# Learning a FlaF binder one mutation at a time

The target is the flagellar biosynthesis regulatory protein FlaF from Hyphomicrobiales, possibly just one domain of it.

Target sequence: MVSVRQLSADTLRHREAEFLMASASRLVSIKSDRNTQPQLSDALTDNLHIWNLIVDNLMSEPDCPFSTSLCLQTAALAATVLRYTHDAMHQPAPTAVHLLVTLNRELAAAFCTESTFVT

Starting binder sequence: MEEDEEDRLEAALFDGDEEALKELYKKSPELFEEFISALEELKNRFPDLDPEIVSLYKRVVKFFQKWAAKLAE

Backbone model:
């Protein structure tokens, strides 16, 4: 398998959007009930890892040229992710999971709008 | 009745409108202190936080503190 990532015109924000969408798809695929709670908790933890990476990249020294506005939006959404993840982590909370999926999708869309992929 | 500057702050944050945020900081810097305090209250609502939640909370608070410090110059 030749590296598809090396052959496509990727940016950091595009890669982060892909991680967000993949995590959202995983969360949607897991039904919220007592039998799936361990799988949901694992998926929620992985989603937090993605959000931690994204916020850390915003705070690091690479001058991402796109904007302070995207950084501020990302941090504000991350604050909301904290609440909904806690609500869903240890007991079935399908509404909180749905909202997390929405937050992931919204940030991914914002990252794709900021990206200047020229074809 | 006075329009809620908190709604303007929240909208500017979610839009990432730095110029609006600068104007709000000049006009009402206490709103930003209240926003940071609300993040602290979020942490207090979850006394047995998972490590990843604690980590994300710390990153978010540090981000907003750094940004506010830049505005204060």
């Amino acid at each position: 398998m030749v590296s598809v990532r090396q052959l496509s015109a990727d940016t950091l924000r595009h890669r982060e959007a892909e991680f967000l969408m993949a995590s959202a798809s995983r969360l949607v695929s897991i039904k919220s009930d007592r039998n799936t709670q361990p799988q949901l908790s694992d998926a929620l933890t992985d989603n937090l890892h993605i959000w931690n990476l994204i916020v850390d990249n915003l705070m690091s020294e690479p001058d991402c040229p796109f904007s302070t506005s995207l950084c501020l939006q990302t941090a504000a959404l991350a604050a909301t992710v904290l609440r909904y993840t806690h609500d869903a982590m240890h007991q079935p909370a399908p509404t909180a999971v749905h909202l997390l999926v929405t937050l992931n999708r919204e940030l991914a869309a914002a990252f794709c709008t900021e990206s200047t992929f020229v074809t | 009745m006075e329009e809620d500057e908190e709604d303007r702050l929240e909208a500017a944050l979610f839009d990432g409108d730095e110029e609006a945020l600068k104007e709000l900081y000049k006009k009402s810097p206490e709103l930003f202190e209240e926003f940071i305090s609300a993040l602290e209250e979020l942490k207090n609502r979850f006394p047995d936080l998972d490590p990843e939640i604690v980590s994300l909370y710390k990153r978010v608070v540090k981000f907003f503190q750094k940004w506010a410090a830049k505005l204060a110059e």

Every structure and every binding outcome below is a computed estimate, not a measurement, and only experiments could confirm it.

## 1. Asp50 to Glu

Q: Could Asp50 to Glu cost the binder some of its grip on the target?

A: Yes, the predicted grip loosens, so Asp50 stays. This residue sits in the loop just before the binder's fourth helix, and in the starting design it has no steady contact with the target. Glu keeps the negative charge and adds a little length. The mutant's modelled pose is too uncertain to read, so the contacts do not explain the loss.

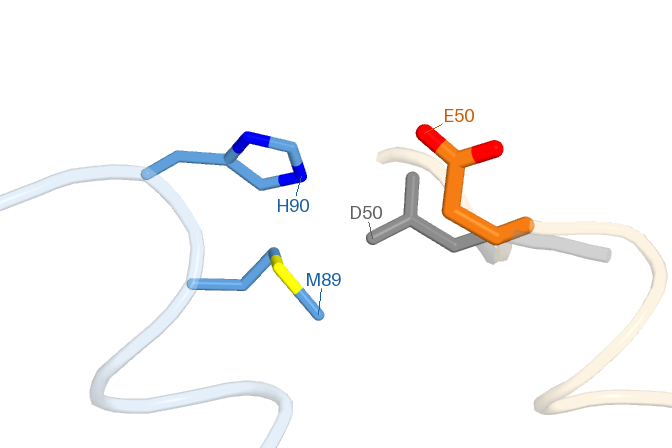
Asp50 to Glu laid onto the earlier design's pose, with the old side chain gray, the new one orange, and the target's Met89 and His90 blue. Only one of the repeated predictions is pictured each time, with dashes for its possible hydrogen bonds; the text counts only contacts that most of the models share.

## 2. Phe63 to Asp

Q: Would the Phe63 to Asp mutant bind the target weaker than the current lead, or stronger?

A: Weaker, most likely, and Phe63 is kept. In the lead, Phe63 on helix 4 lies against the target's Met59, Cys71, Leu72 and Ala75, a largely greasy surface. Asp is small and negatively charged, and it probably cannot replace that contact. The model offers no reliable placement for the mutant, so this reading rests on what Phe63 was doing before.

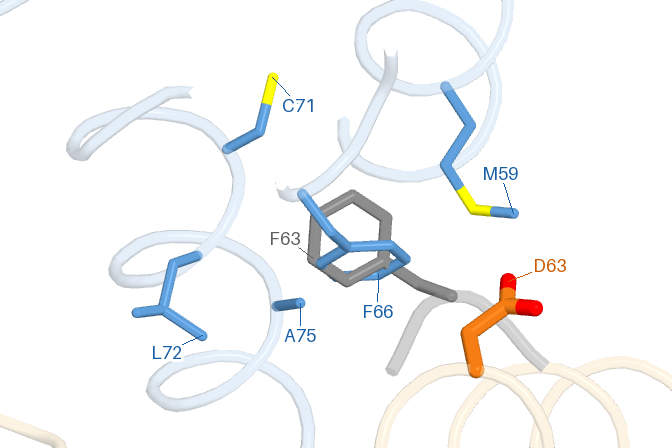
Phe63 to Asp, shown with the target's Met59, Phe66, Cys71, Leu72 and Ala75.

## 3. Arg59 to Lys with Phe63 to Tyr

Q: Is a mutant carrying both Arg59 to Lys and Phe63 to Tyr something I'd regret ordering, binding-wise?

A: No, it is predicted to improve binding, and both mutations carry forward. Both residues are on helix 4. Lys59 keeps Arg59's salt bridge with the target's Asp56, its packing on Val55 and Asp56, and its hydrogen bond to Asn52, and its side chain gains another to the backbone of Asn52. Tyr63 touches the same four target residues as Phe63 did. That extra hydrogen bond may help, but the mutations arrive together, so neither can claim the gain.

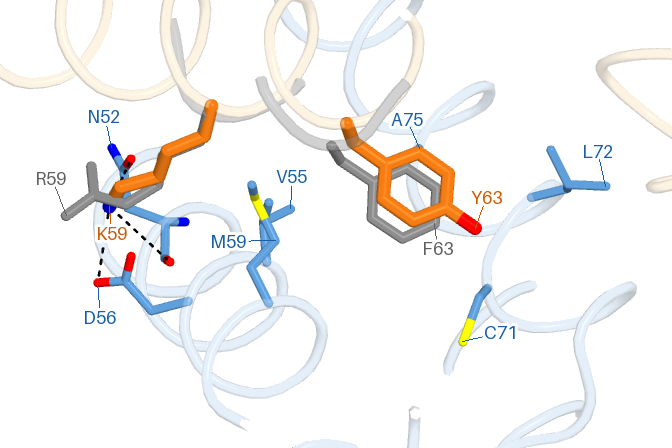
Phe63 to Tyr and Arg59 to Lys, with the target's Asn52, Val55, Asp56, Met59, Cys71, Leu72 and Ala75.

## 4. Ser55 to Tyr with Leu56 to Gln

Q: Does pairing Ser55 to Tyr with Leu56 to Gln strengthen how the binder holds onto the target?

A: No, binding is predicted to get much weaker, and the current lead stands. In that lead, Ser55 on helix 4 hydrogen bonds to the target's Asn52. Its neighbor Leu56 packs against the target's Trp51, Asn52, Val55, Ala78 and Leu82, while its backbone also bonds to Asn52. The mutant has no dependable pose. A bulky ring at 55 and a polar side chain at 56 both look like poor replacements, but this pair cannot say which does more harm.

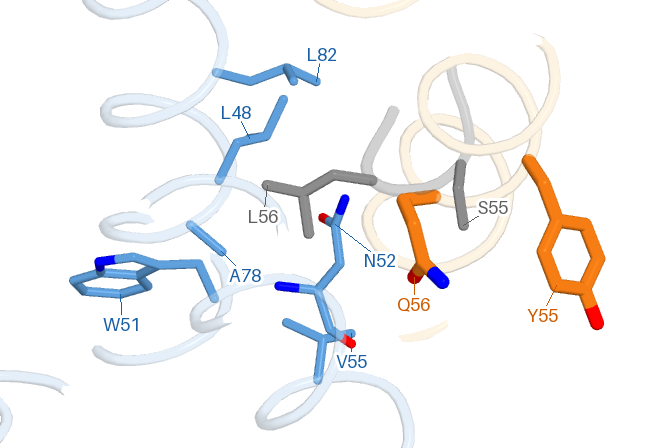
Leu56 to Gln and Ser55 to Tyr, with the target's Leu48, Trp51, Asn52, Val55, Ala78 and Leu82.

## 5. Leu56 to Ser

Q: I'd be much obliged if you could tell me whether Leu56 to Ser improves the affinity of this binder for the target.

A: No, the predicted affinity drops, and Leu56 stays. Here the position is tested alone. Ser56 still hydrogen bonds to the target's Asn52, but it packs only on that residue, losing Trp51, Val55, Ala78 and Leu82. The modelled pose also shifts, and Glu18 on helix 2 loses its packing on the target's Thr68 and Leu72. The likely reason is size: Ser is too small to cover the greasy patch that Leu fills.

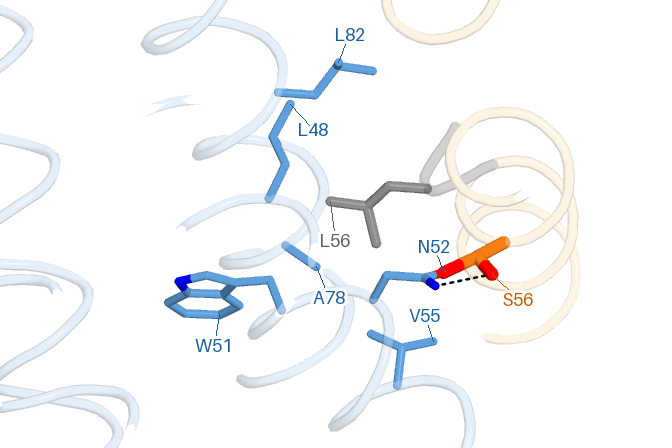
Leu56 to Ser, with the target's Leu48, Trp51, Asn52, Val55, Ala78 and Leu82.

## 6. Phe14 to Tyr with Val60 to Ala

Q: Could Phe14 to Tyr together with Val60 to Ala cost the binder some of its grip on the target?

A: Yes, the grip is predicted to loosen a great deal, so neither mutation is kept. Phe14, on helix 1, packs on the target's Leu77, and its backbone hydrogen bonds to Gln73. Val60, on helix 4, packs on Ala78. Tyr adds a polar group and Ala trims away bulk, and either change could hurt. With no trustworthy pose for the mutant, the contacts cannot divide the blame.

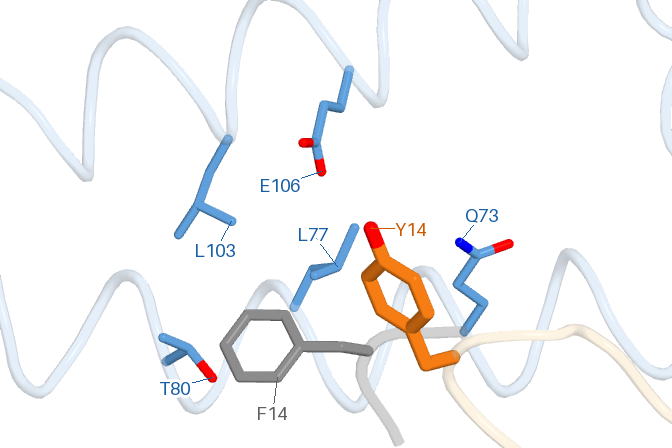
Phe14 to Tyr, with the target's Gln73, Leu77, Thr80, Leu103 and Glu106.

## 7. Leu42 to Phe

Q: Would the Leu42 to Phe mutant bind the target weaker than the current lead, or stronger?

A: Stronger, most likely, and Phe42 joins the lead. Leu42, on helix 3, packs only on the target's His86 in the current lead. Phe42 covers Leu82, Arg83 and His86. The larger aromatic side chain probably helps by reaching more of this surface. Nearby, the binder's Leu49 also comes to pack on His86, and Asp50 picks up a hydrogen bond to the target's His90.

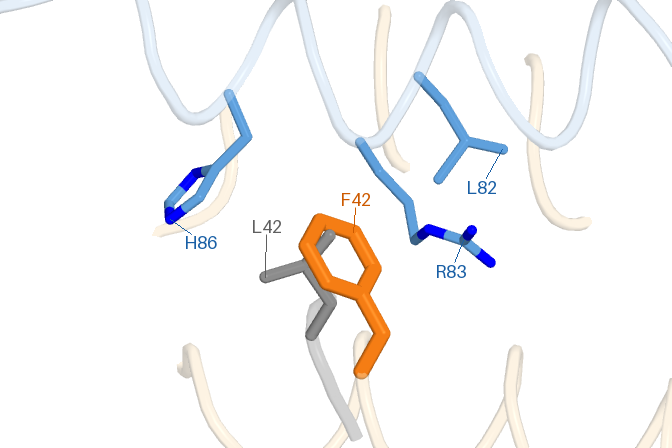
Leu42 to Phe, with the target's Leu82, Arg83 and His86.

## 8. Met1 to Ser

Q: Is Met1 to Ser something I'd regret ordering, binding-wise?

A: No, it is predicted to improve binding by a large margin, and Ser1 is carried forward. Yet residue 1, at the loose start of the chain, has no steady contact with the target either before or after. The one listed change is a loss: Asp50 gives up its hydrogen bond to the target's His90. Nothing at the interface explains the gain, so it teaches little about the target's surface.

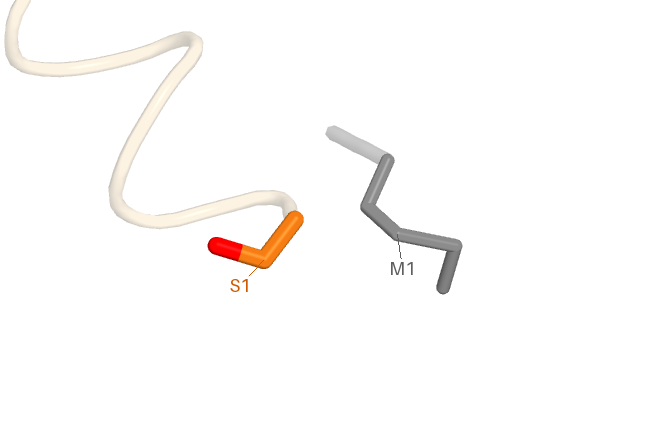
Met1 to Ser, where no target residue is close enough to be drawn.

## 9. Leu56 to Ser, in the new lead

Q: Does Leu56 to Ser strengthen how the binder holds onto the target now that the lead has changed?

A: No, binding is predicted to get much weaker, and Leu56 stays. Ser56 hydrogen bonds to the target's Asn52 and packs on Leu82, but loses its packing on Trp51, Asn52, Val55 and Ala78. The binder's Lys59 and Val60 each gain a contact, while Glu52 and Ile53 lose some. As before, Ser is probably too small and polar for the space Leu occupies.

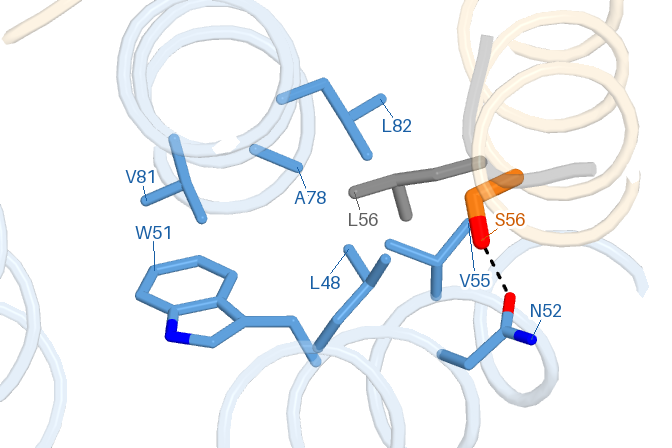
Leu56 to Ser, with the target's Leu48, Trp51, Asn52, Val55, Ala78, Val81 and Leu82.

## 10. Phe14 to Ala with Val60 to Ile

Q: I'd be much obliged if you could tell me whether Phe14 to Ala plus Val60 to Ile improves the affinity of this binder for the target.

A: No, the predicted affinity drops sharply, and the lead is unchanged. Ala14 keeps the backbone hydrogen bond to the target's Gln73 but loses Phe14's packing on Ala76 and Leu77. Ile60 holds Ala78 and adds Ala79. The lost aromatic bulk at 14 is a plausible cause, although the pair does not isolate it.

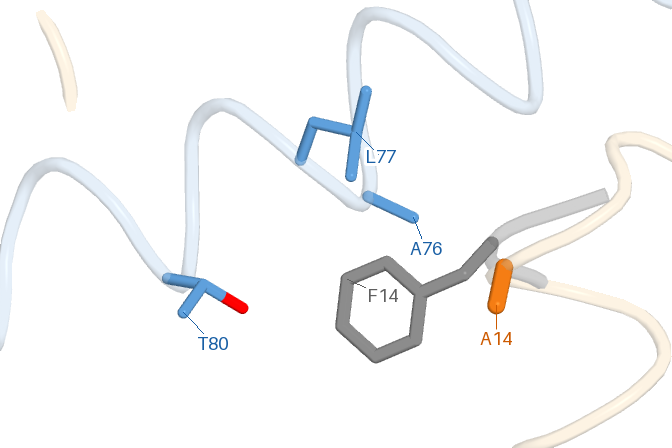
Phe14 to Ala, with the target's Ala76, Leu77 and Thr80.

## 11. Glu18 to Val

Q: Could Glu18 to Val cost the binder some of its grip on the target?

A: Yes, the predicted grip loosens, and Glu18 is retained. Glu18, on helix 2, packs on the target's Thr68 and Leu72, whereas Val18 reaches only Thr68. Val is greasier but shorter, and the lost reach may matter more here. Other contacts shift too: the binder's Leu13 and Val60 lose their packing on Ala76 and Ala78, while Tyr63 gains a hydrogen bond to the backbone of Leu72.

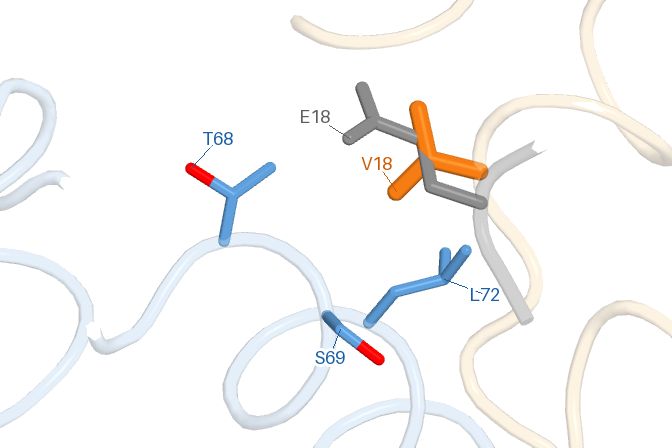
Glu18 to Val, with the target's Thr68, Ser69 and Leu72.

## 12. Phe14 to Ala with Lys66 to Arg

Q: Would a mutant with Phe14 to Ala and Lys66 to Arg bind the target weaker than the current lead, or stronger?

A: Weaker, most likely, and by a wide margin, so both original residues remain. Ala14 again keeps only the backbone bond to the target's Gln73. On helix 4, Lys66 gives up its salt bridge with Glu61, and Arg66 instead packs on Met59 and hydrogen bonds to its backbone. Losing Phe14's bulk is again a plausible cause, but the change at 66 clouds the verdict.

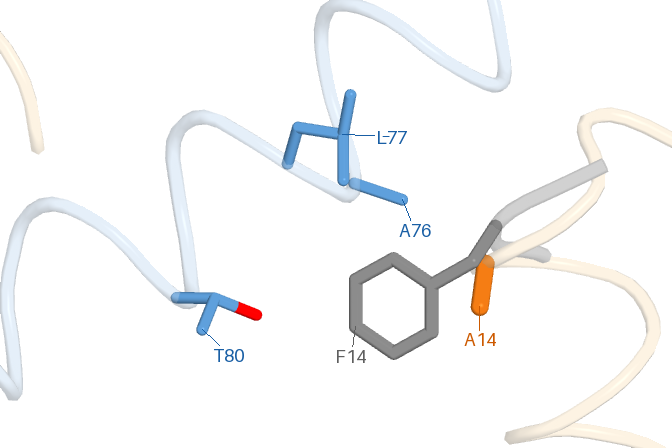
Phe14 to Ala, with the target's Ala76, Leu77 and Thr80.

## 13. Phe35 to Tyr

Q: Is Phe35 to Tyr something I'd regret ordering, binding-wise?

A: Not really; predicted binding is about unchanged, though Phe35 remains in the lead. This helix 3 residue only grazes the target's Ala79, and Tyr35 grazes Ala76 and Ala79. A side chain at the fringe probably has little influence, and Tyr keeps the aromatic ring anyway.

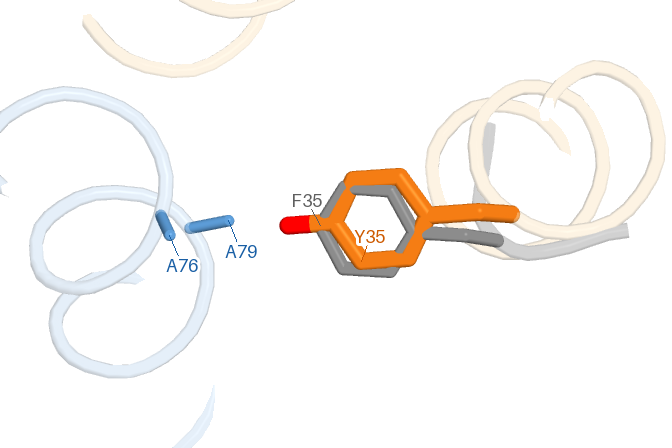
Phe35 to Tyr, with the target's Ala76 and Ala79.

## 14. Leu49 to Ile

Q: Does Leu49 to Ile strengthen how the binder holds onto the target?

A: No, binding is predicted to get weaker, and Leu49 is kept. Leu49, in the loop before helix 4, packs on the target's His86, while Ile49 makes only slight contact there. The two side chains match in size and greasiness, so the difference probably lies in their shape. Glu52 also loses its side-chain hydrogen bond to Asn52, although Asp50 gains one to His90.

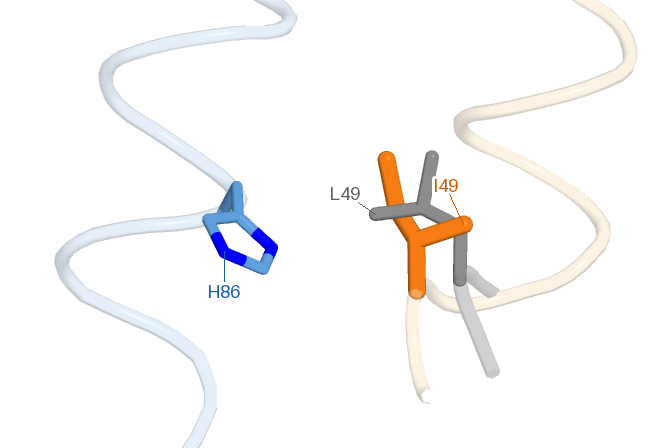
Leu49 to Ile, with the target's His86.

## 15. Arg8 to Ala with Leu56 to Ser

Q: I'd be much obliged if you could tell me whether Arg8 to Ala with Leu56 to Ser improves the affinity of this binder for the target.

A: No, the predicted affinity drops heavily, and neither mutation is adopted. Position 8, on helix 1, has no steady target contact with either residue. Ser56 repeats its earlier pattern, bonding to the target's Asn52 and packing only on Leu82. That loss of greasy cover likely contributes, since Leu56 to Ser is also predicted to do harm alone; any part played by Arg8 stays unclear.

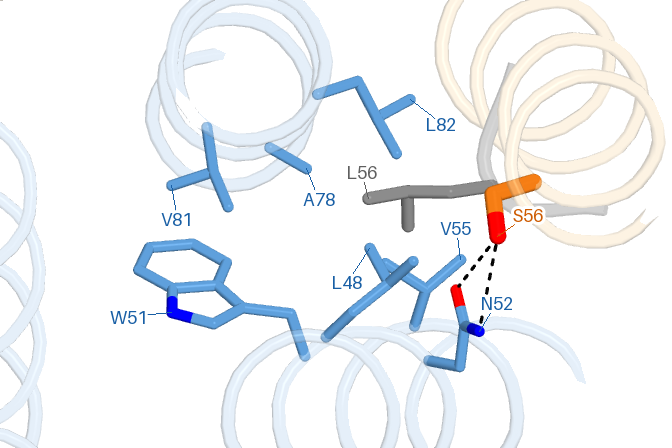
Leu56 to Ser, with the target's Leu48, Trp51, Asn52, Val55, Ala78, Val81 and Leu82.

## 16. Leu56 to Ser with Val60 to Ile

Q: Could Leu56 to Ser alongside Val60 to Ile cost the binder some of its grip on the target?

A: Yes, the predicted grip loosens, and the lead stands. Ser56 packs only on the target's Val55 and hydrogen bonds to Asn52. Ile60 spreads across Val55, Ala75, Ala78 and Ala79, where Val60 touches Ala78 alone. The drop looks smaller than for Leu56 to Ser by itself in this same lead, so the larger Ile may recover a little, but not enough.

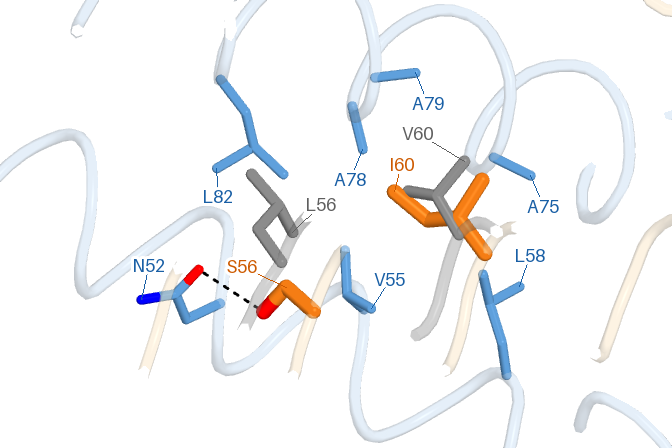
Leu56 to Ser and Val60 to Ile, with the target's Asn52, Val55, Leu58, Ala75, Ala78, Ala79 and Leu82.

## 17. Phe14 to Ala with Phe46 to Ile

Q: Would a mutant with Phe14 to Ala and Phe46 to Ile bind the target weaker than the current lead, or stronger?

A: Weaker, most likely, by a large margin, so both Phe residues stay. Ala14 has only faint contact with the target's Leu77, Thr80, Leu103 and Glu106, and the backbone bond to Gln73 is gone. Ile46, in the loop after helix 3, still packs on His86. The contacts point toward position 14, without proving that position 46 is innocent.

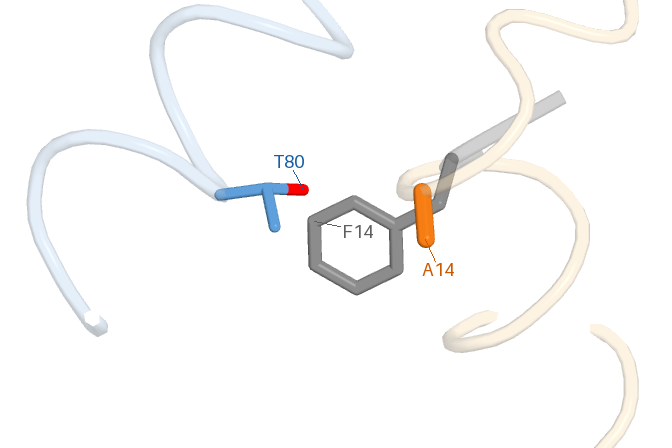
Phe14 to Ala, with the old binder laid onto the new pose and the target's Thr80 drawn.

## 18. Phe42 to Gln

Q: Is Phe42 to Gln something I'd regret ordering, binding-wise?

A: Probably; binding is predicted to get worse, and Phe42 stays. Phe42 packs on the target's Leu82, Arg83 and His86, while Gln42 merely brushes Arg83. A polar, non-aromatic side chain is likely a poor substitute here. The binder's Leu56 also loses its backbone bond to Asn52 and its packing on Ala78.

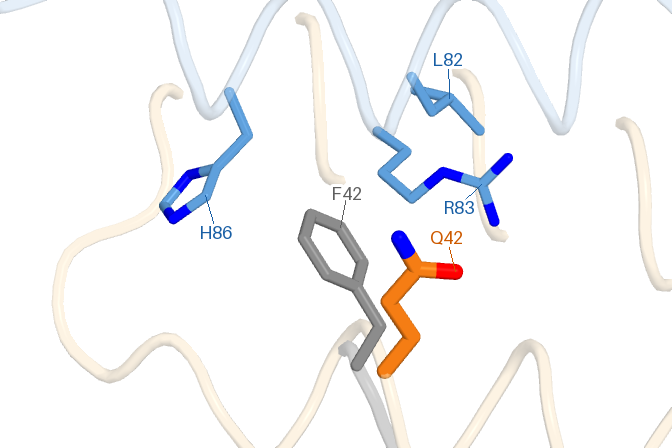
Phe42 to Gln, with the target's Leu82, Arg83 and His86.

## The best design

The overall best is the lead set by Met1 to Ser, which also carries Leu42 to Phe, Arg59 to Lys and Phe63 to Tyr. It is predicted to bind far better than the starting design.

Final binder sequence: SEEDEEDRLEAALFDGDEEALKELYKKSPELFEEFISALEEFKNRFPDLDPEIVSLYKKVVKYFQKWAAKLAE

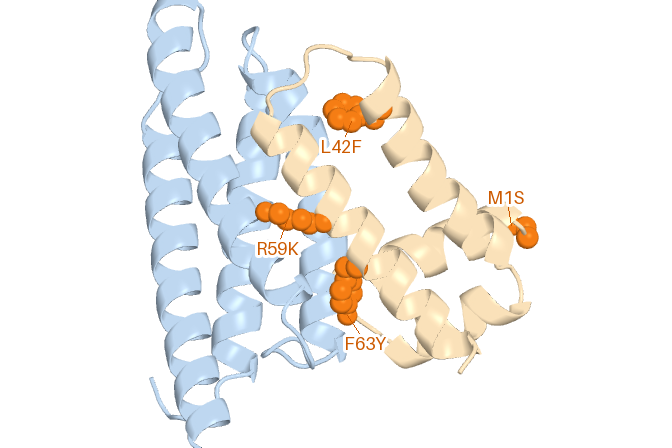
The whole final complex, with the target pale blue, the binder pale orange, and the side chains that differ from the start shown as orange spheres.

## What this target wants from a binder

The predictions favor a greasy core on helix 4. Position 56 wants Leu, which fills the space among the target's Trp51, Val55, Ala78 and Leu82; Ser is predicted to weaken binding each time, even while hydrogen bonding to Asn52. Position 63 suits an aromatic side chain against Met59, Cys71, Leu72 and Ala75, and Asp is best avoided. Next to it, a positive charge at 59 can pair with the target's Asp56. Lys and Tyr look good together at 59 and 63, but their separate effects are unknown.

On helix 3, position 42 favors Phe over both Leu and Gln for covering Leu82, Arg83 and His86. Leu49 adds to the contact with His86, and even Ile is predicted to be worse there. On helix 2, Glu18 is favored over Val.

Phe14 on helix 1 is probably worth keeping for its packing on Ala76 and Leu77. Every mutant that changes it is predicted to be much weaker, but each also changes a second residue. Finally, some predictions have no explanation at the interface: the gain from Ser1 and the loss from Glu50 are reasons to test, not rules to copy.